# Shaping a Minibinder for a GFA Family Protein

A protein surface that mixes strands, loops and helices offers a binder several kinds of chemistry at once. Nonpolar side chains can be covered to advantage, but charged groups and backbone amides need new partners if they lose contact with water. A site of this kind on a GFA family protein from Paraburkholderia posed the problem for an 82-residue minibinder. All structures and binding effects described here were computed, and none was measured.

Target sequence: MKFEALIDFSTGTGKCNCSYCGKLRLWLVQVQPQAFVLLWGEGDLTHYEGNNPLAHHPFCKHCGVHVFDRVDMPNATGYPYVNVNIMCIDDFDLNEALDAPISYANGLANDWGNPPRETRHL

Starting binder sequence: QTERERRYREALEQAEEVEARLQDPDLSDDERESLIREYIDALLQILMFSPSKEAEFEITFTLRGRTITFRTRFLRLRASFQ

Backbone model:
């Protein structure tokens, strides 16, 4: 499987403590859908949707790694969007991601406007 | 490769078409906003399919009497996984 994305780490990266993201310890960067292309390997992916059918969580069916996700809420501001798992990116300057601000989402409390109290484990 | 080149040419054509339509002095604010979004989308597609892995651009336009600057530096990065 192979994809490409236009990434600007300076706009920030994200982590979330919800049960899905927290168990995977995802570190994500958001990209616009028109700035993302799956080049090949659609057949290497399977999907997890949980309780939200609009959030699509493809992962590699051979190794189980979450590689990117797509979220589409029609008629909602800020949608659709794609998140890329930063640690899946090949051959980039890791300092670009490390120097970027990290936004922490409190999905466990369903409180998307406030960060969680504890983030050191994410 | 041929598909990448085709999408690059299509994105260039779209950007040129939208840029020409943005010159219409009779555009409503809503029409102008929609064209600006379409123009930015075309520029992103140009960057996705260009030979360069890095691009910076800054674009300034007027919308609803305000000057809006869209500035970004993109890295076109790849992920390969088994």
């Amino acid at each position: 499987m192979k994809f490409e994305a236009l990434i600007d780490f300076s706009t920030g990266t994200g982590k979330c403590n919800c049960s899905y993201c927290g168990k995977l310890r995802l570190w994500l960067v958001q990209v616009q859908p028109q700035a993302f292309v799956l080049l090949w390997g659609e057949g290497d992916l399977t999907h997890y949707e949980g309780n939200n059918p609009l959030a699509h969580h493809p992962f590699c069916k051979h190794c189980g790694v979450h590689v990117f996700d797509r979220v589409d809420m029609p008629n909602a501001t800020g949608y659709p969007y794609v998140n890329v798992n930063i640690m899946c990116i090949d051959d980039f300057d890791l300092n670009e991601a490390l120097d970027a601000p990290i936004s922490y989402a409190n999905g466990l409390a369903n409180d998307w406007g406030n960060p969680p109290r504890e983030t050191r484990h994410l | 490769q041929t598909e990448r080149e085709r999408r690059y040419r299509e994105a260039l054509e779209q950007a040129e078409e939208v840029e020409a339509r943005l010159q219409d002095p009779d555009l409503s604010d809503d029409e102008r906003e929609s064209l600006i979004r379409e123009y930015i989308d075309a520029l992103l597609q140009i960057l996705m399919f260009s030979p360069s892995k890095e691009a910076e651009f800054e674009i300034t336009f007027t919308l609803r009497g305000r000057t809006i600057t869209f500035r970004t530096r993109f890295l076109r990065l790849r992920a390969s996984f088994q």

Each mutant was made from the working design, the best sequence up to that point, and compared with it. The starting binder could not be placed reliably on the target.

## The binder's second strand and second helix

R73P, in the binder's second strand, was examined first, and predicted binding was diminished by it. Neither version had a dependable bound structure, so contacts could not explain the loss. Proline generally suits strands poorly because it restricts the backbone and lacks an amide hydrogen.

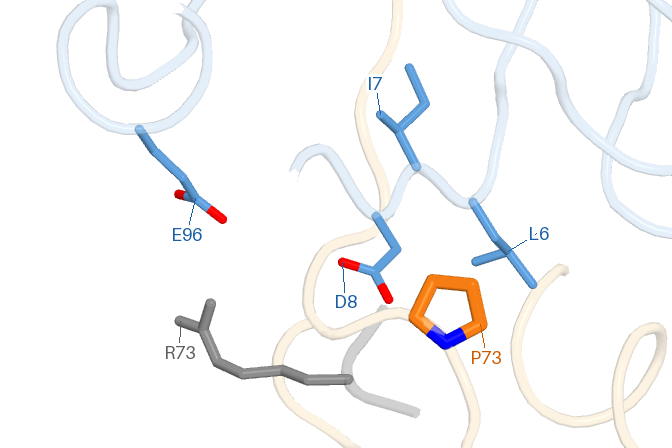
R73P is shown with the old side chain in gray, the new one in orange, and target residues L6, I7, D8 and E96 in blue. Each close-up shows one of several predicted models, with close polar atoms joined by dashes; the discussion ignores those that don't recur across predictions.

Modeling suggested that, upon R73Y, the binder retained about the same affinity. Its placement remained uncertain, and exchanging a positive charge for an aromatic ring offered no evident benefit. The starting sequence remained the working design.

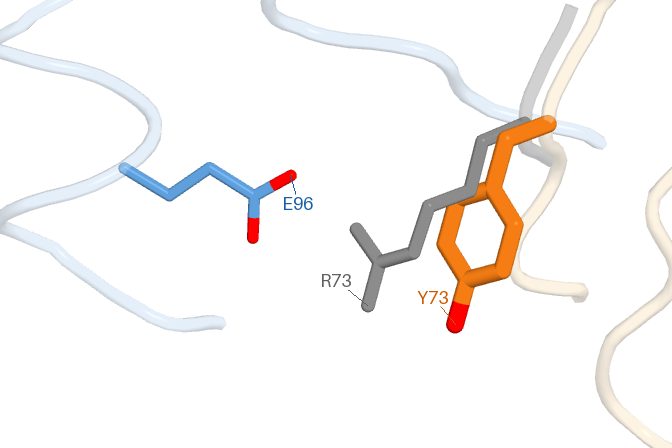
R73Y is shown with target residue E96.

When Q45A in the second helix was combined with F81I in the second strand, predicted recognition continued essentially unaltered. This mutant could nevertheless be placed: binder I81 formed a backbone hydrogen bond with target M1 and lay against target M1, C60, V65, V67 and C88, while binder A45 made no consistent contact. Neither change was kept.

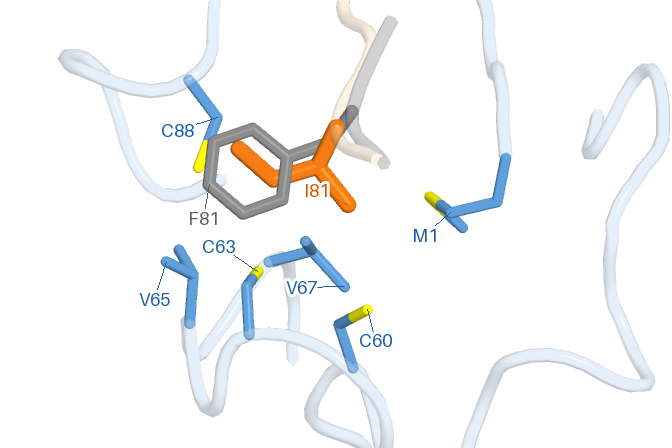
F81I is shown among target residues M1, C60, C63, V65, V67 and C88.

L47A, in the second helix, was examined next, and predicted binding was enhanced by it. Where the leucine version had no settled position, the alanine rested against target L6. The smaller side chain may have let the helix fit more closely against the target. This mutant became the working design.

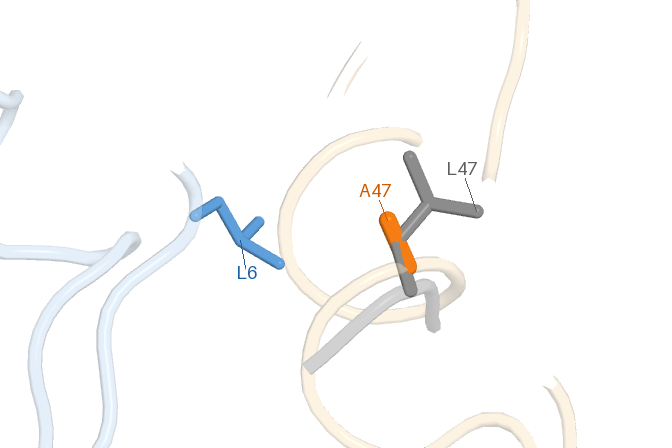
L47A is shown beside target residue L6.

## The nonpolar face of the strand

Upon A79Y, the binder lost much of its modeled affinity. Binder A79 had touched target F3 and paired with its backbone, whereas the tyrosine mutant had no reliable bound arrangement. A space suited to a methyl group probably could not take a phenol ring without forcing the strands apart. Alanine was retained.

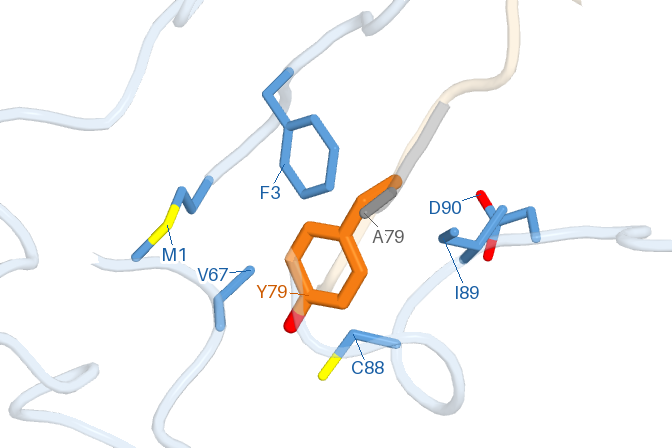
A79Y is shown with target residues M1, F3, V67, C88, I89 and D90.

When L77F was made, predicted recognition deteriorated. Binder L77 had paired with the backbone of target A5 and nestled against target I7, F9 and I89. With phenylalanine the placement became uncertain, suggesting that a rigid ring fitted this nonpolar patch poorly.

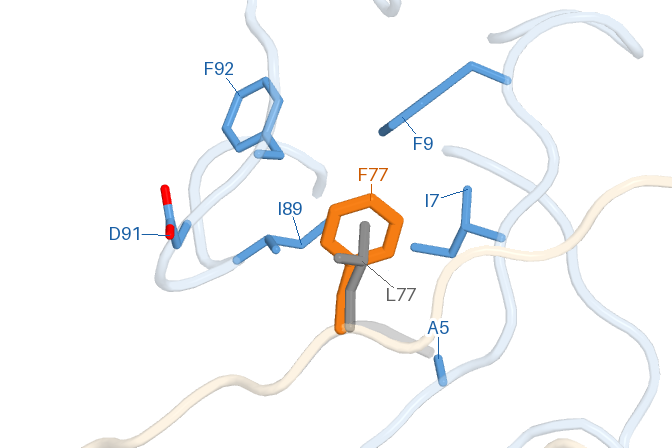
L77F is shown with target residues including A5, I7, F9 and I89.

L77M was then examined, and predicted binding was essentially unaffected. Methionine reproduced leucine's backbone bond to target A5 and its contacts with target I7, F9 and I89. A flexible nonpolar chain could apparently adapt to the same space, though without advantage.

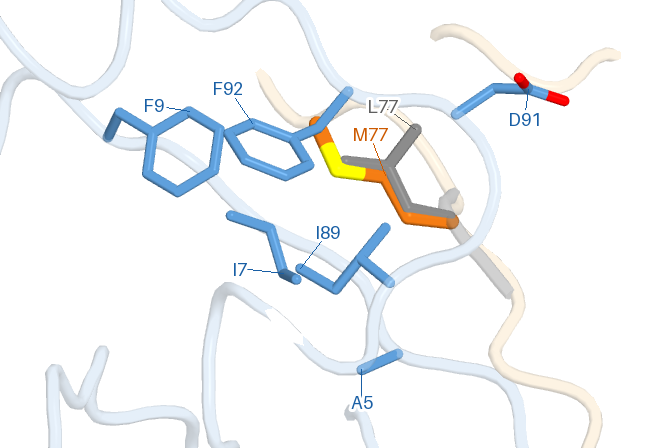
L77M is shown near target residues A5, I7, F9, I89 and F92.

Modeling suggested that, upon L77K, the binder lost affinity. Lysine preserved the pairing with target A5 and the contacts with I7 and I89, but gave up target F9 and hydrogen-bonded to the backbone of target D91. That bond probably did not repay the cost of placing a charge among nonpolar groups. The working design kept L77.

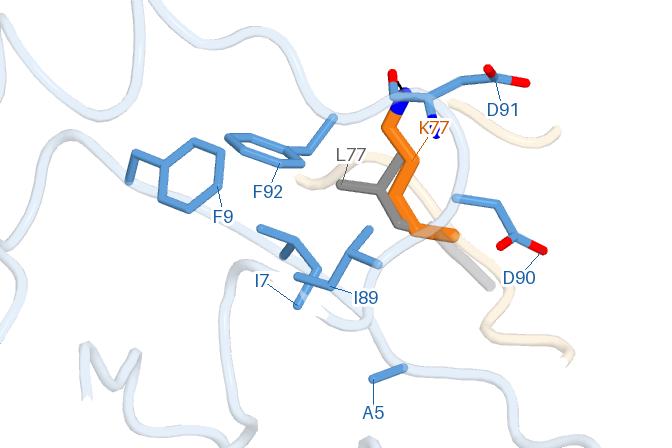
L77K is shown with target residues including I7, F9, I89 and D91.

## The helix face and the strand's tip

When Q45M was made in the second helix, predicted recognition continued much as before. Glutamine's hydrogen bond to the backbone of target Q34 gave way to methionine packing against that residue, and binder R78 lost contact with target K2. The exchange appeared roughly even and was not adopted.

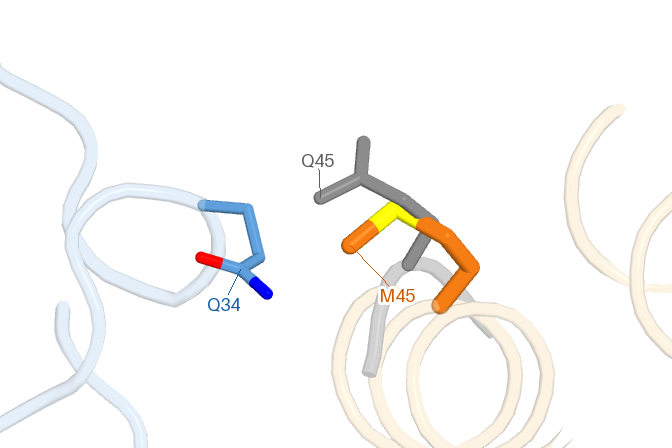
Q45M is shown beside target residue Q34.

F81L, near the binder's C terminus, was examined, and predicted binding was enhanced by it. Leucine kept the backbone bond to target M1 and the packing against target M1, V65 and V67, while phenylalanine's contact with target C88 disappeared. The contacts alone did not explain the gain, although a smaller aliphatic group may have fitted more comfortably. The similar F81I had brought no gain, but was tested with Q45A in an earlier background. F81L was carried forward.

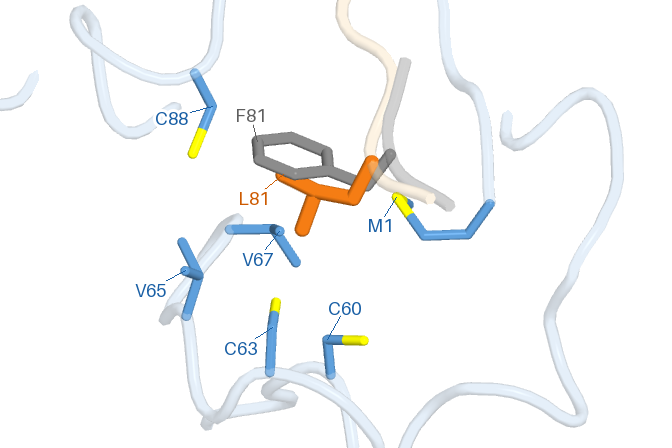
F81L is shown among target residues M1, C60, C63, V65, V67 and C88.

Upon L44I in the helix together with L75Q in the strand, the binder gained modeled affinity. Binder I44 added target A35 to leucine's contacts with target Q32 and Q34. Binder Q75 kept the backbone pairing with target I7 and added a hydrogen bond to target E96, which a leucine side chain cannot make. Elsewhere, binder R78 reached target L39, while binder L77 and S80 lost contact with target F9 and K2, respectively. Either change could have supplied the benefit, and both entered the working design.

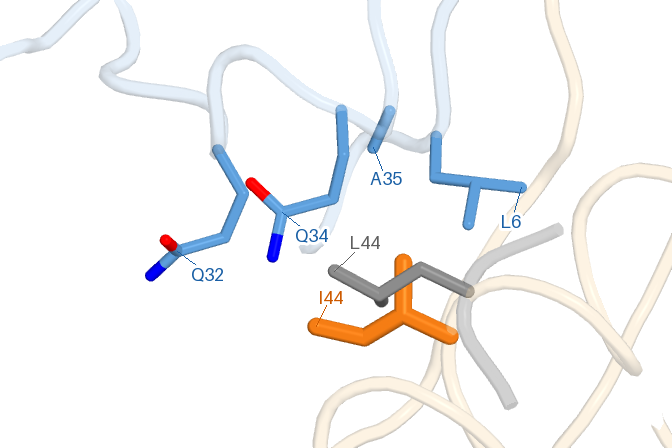
L44I is shown with target residues L6, Q32, Q34 and A35.

## Around target L6 and I7

When Q75P was made, predicted recognition deteriorated sharply. Glutamine had bonded to target E96 and to the backbone of target I7, but the proline mutant could not be positioned with confidence. Proline's ring and missing amide hydrogen probably disrupted the strand pairing. The change was discarded.

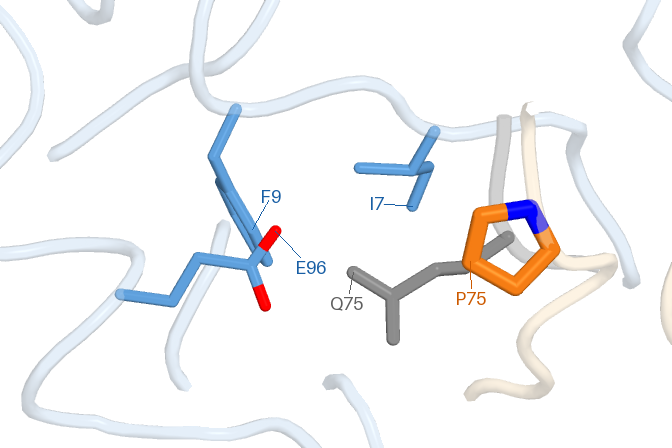
Q75P is shown with target residues I7, F9 and E96.

The neighboring strand change F74W was examined, and predicted binding was enhanced by it. Phenylalanine had touched target L6 and D8, whereas tryptophan touched only L6. The broader indole ring may have covered that leucine better, although the contacts did not establish this. W74 joined the working design.

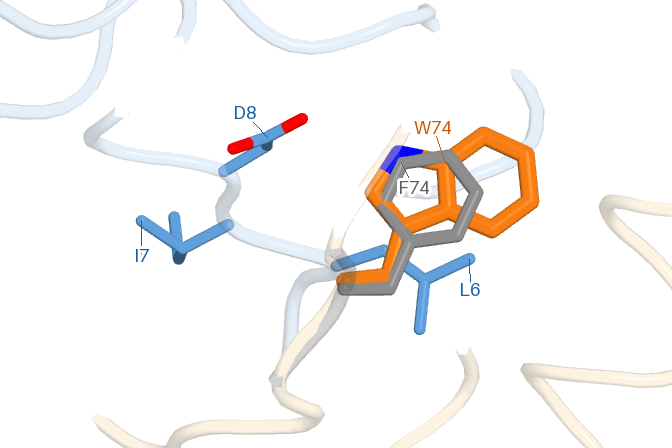
F74W is shown with target residues L6, I7 and D8.

Modeling suggested that, upon W74L, the binder lost affinity. Leucine still met target L6, and binder L77 regained target F9. Since tryptophan had outperformed both smaller residues, the breadth of the surface laid over L6 plausibly mattered. Tryptophan stayed.

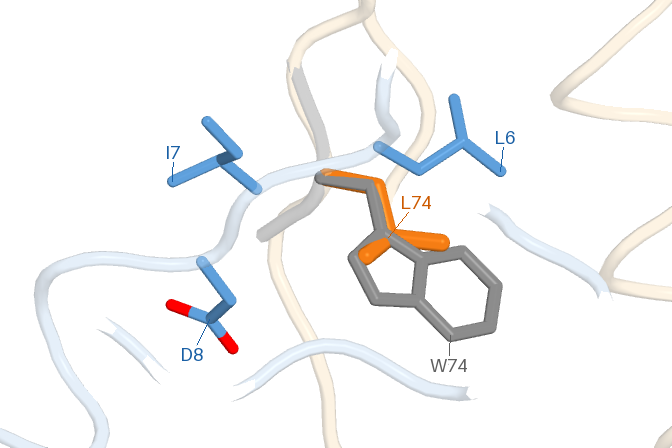
W74L is shown beside target residues L6, I7 and D8.

When A47L and Q75L were made together, restoring both original leucines, predicted recognition deteriorated greatly. Binder residue 47 still touched target L6. Binder L75 kept the backbone bond to target I7 but exchanged the hydrogen bond to target E96 for contact with target F9. Binder R73 gained a salt bridge to E96, and binder L77 reached target F9 and F92, yet these additions did not compensate. Crowding at position 47, loss of the glutamine bond, or both could have been responsible. Neither reversal was kept.

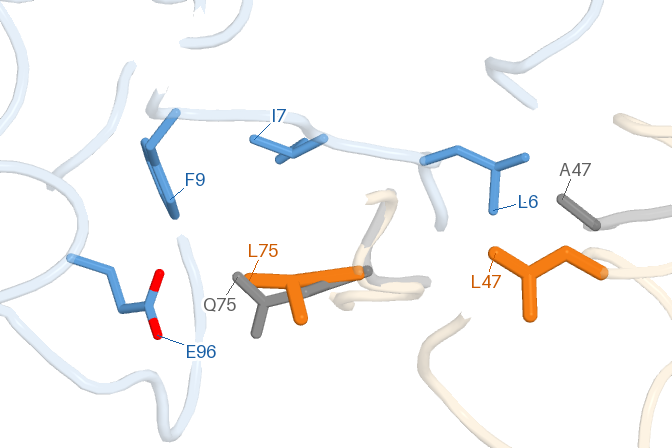
Q75L and A47L are shown with target residues L6, I7, F9 and E96.

## The strand's polar face and the adjoining helix

S80E, in the second strand, was examined, and predicted binding was largely unaffected. Serine had hydrogen-bonded to target D90 through both backbone and side chain. Glutamate kept the backbone bond and lay against target K2 and W40, while binder R78 lost target L39. Gains and losses seemed to cancel, and serine was retained.

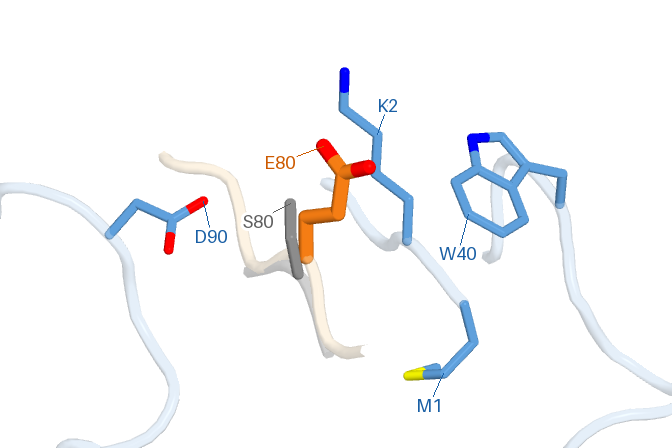
S80E is shown with target residues M1, K2, W40 and D90.

Upon A47W in the helix, the binder lost modeled affinity. Tryptophan touched target L6, as alanine had, and binder L77 regained target F9, so no missing contact accounted for the loss. Together with the results for leucine, this suggested limited room at position 47. Alanine stayed.

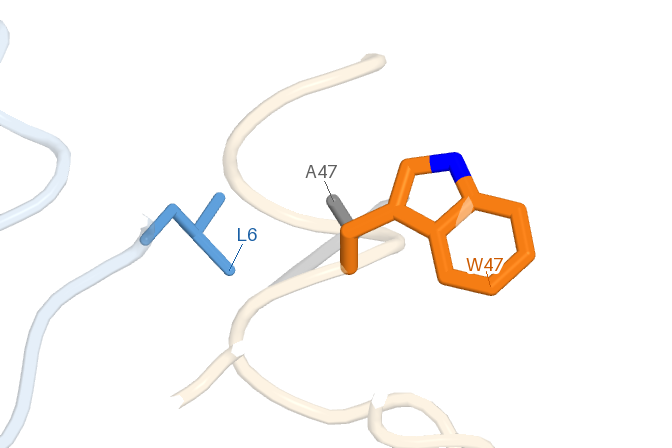
A47W is shown beside target residue L6.

When M48L was made at the next helix position, predicted recognition continued about unaltered. Leucine preserved methionine's contacts with target L6 and V37 but not A35, and binder L77 regained target F9. Either nonpolar chain appeared adequate, and the working design kept methionine.

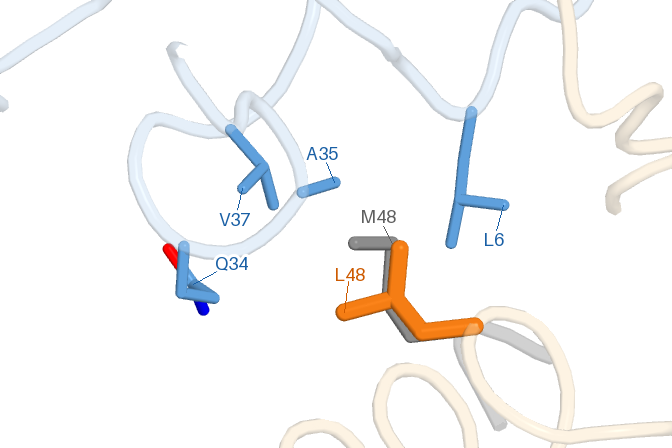
M48L is shown with target residues L6, Q34, A35 and V37.

## The assembled interface

The best design carried L44I, L47A, F74W, L75Q and F81L. It was predicted to bind far better than the starting sequence, and its interface was modeled with confidence.

Final binder sequence: QTERERRYREALEQAEEVEARLQDPDLSDDERESLIREYIDALIQIAMFSPSKEAEFEITFTLRGRTITFRTRWQRLRASLQ

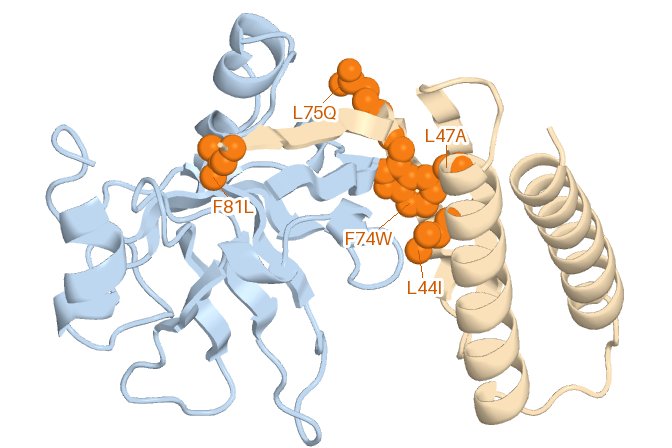
The whole complex is shown with the target in pale blue, the binder in pale orange, and side chains that differ from the start as orange spheres.

The predictions favored a binder strand running antiparallel to the target's first strand, with the backbones of binder residues 75, 77, 79 and 81 bonded to target I7, A5, F3 and M1. Along it, they favored leucine or methionine at 77, a small alanine at 79, and leucine at 81 against target M1, C60, V65 and V67. Polar contacts flanked this core: binder T72 and the R73 backbone met target D8, binder R76 and R78 formed salt bridges with target E4, and binder R78 and S80 bonded to target D90. Glutamine at 75, reaching target E96, was favored over leucine only in combined changes.

On the helix, binder D41 bonded to target Q34, and I44, also never tested alone, lay against target Q32, Q34 and A35. Target L6 was best enclosed by a broad tryptophan at binder position 74, a small alanine at 47, and methionine or leucine at 48. The predictions argued against proline at 73 or 75, bulky side chains at 47 or 79, and an aromatic ring or positive charge at 77.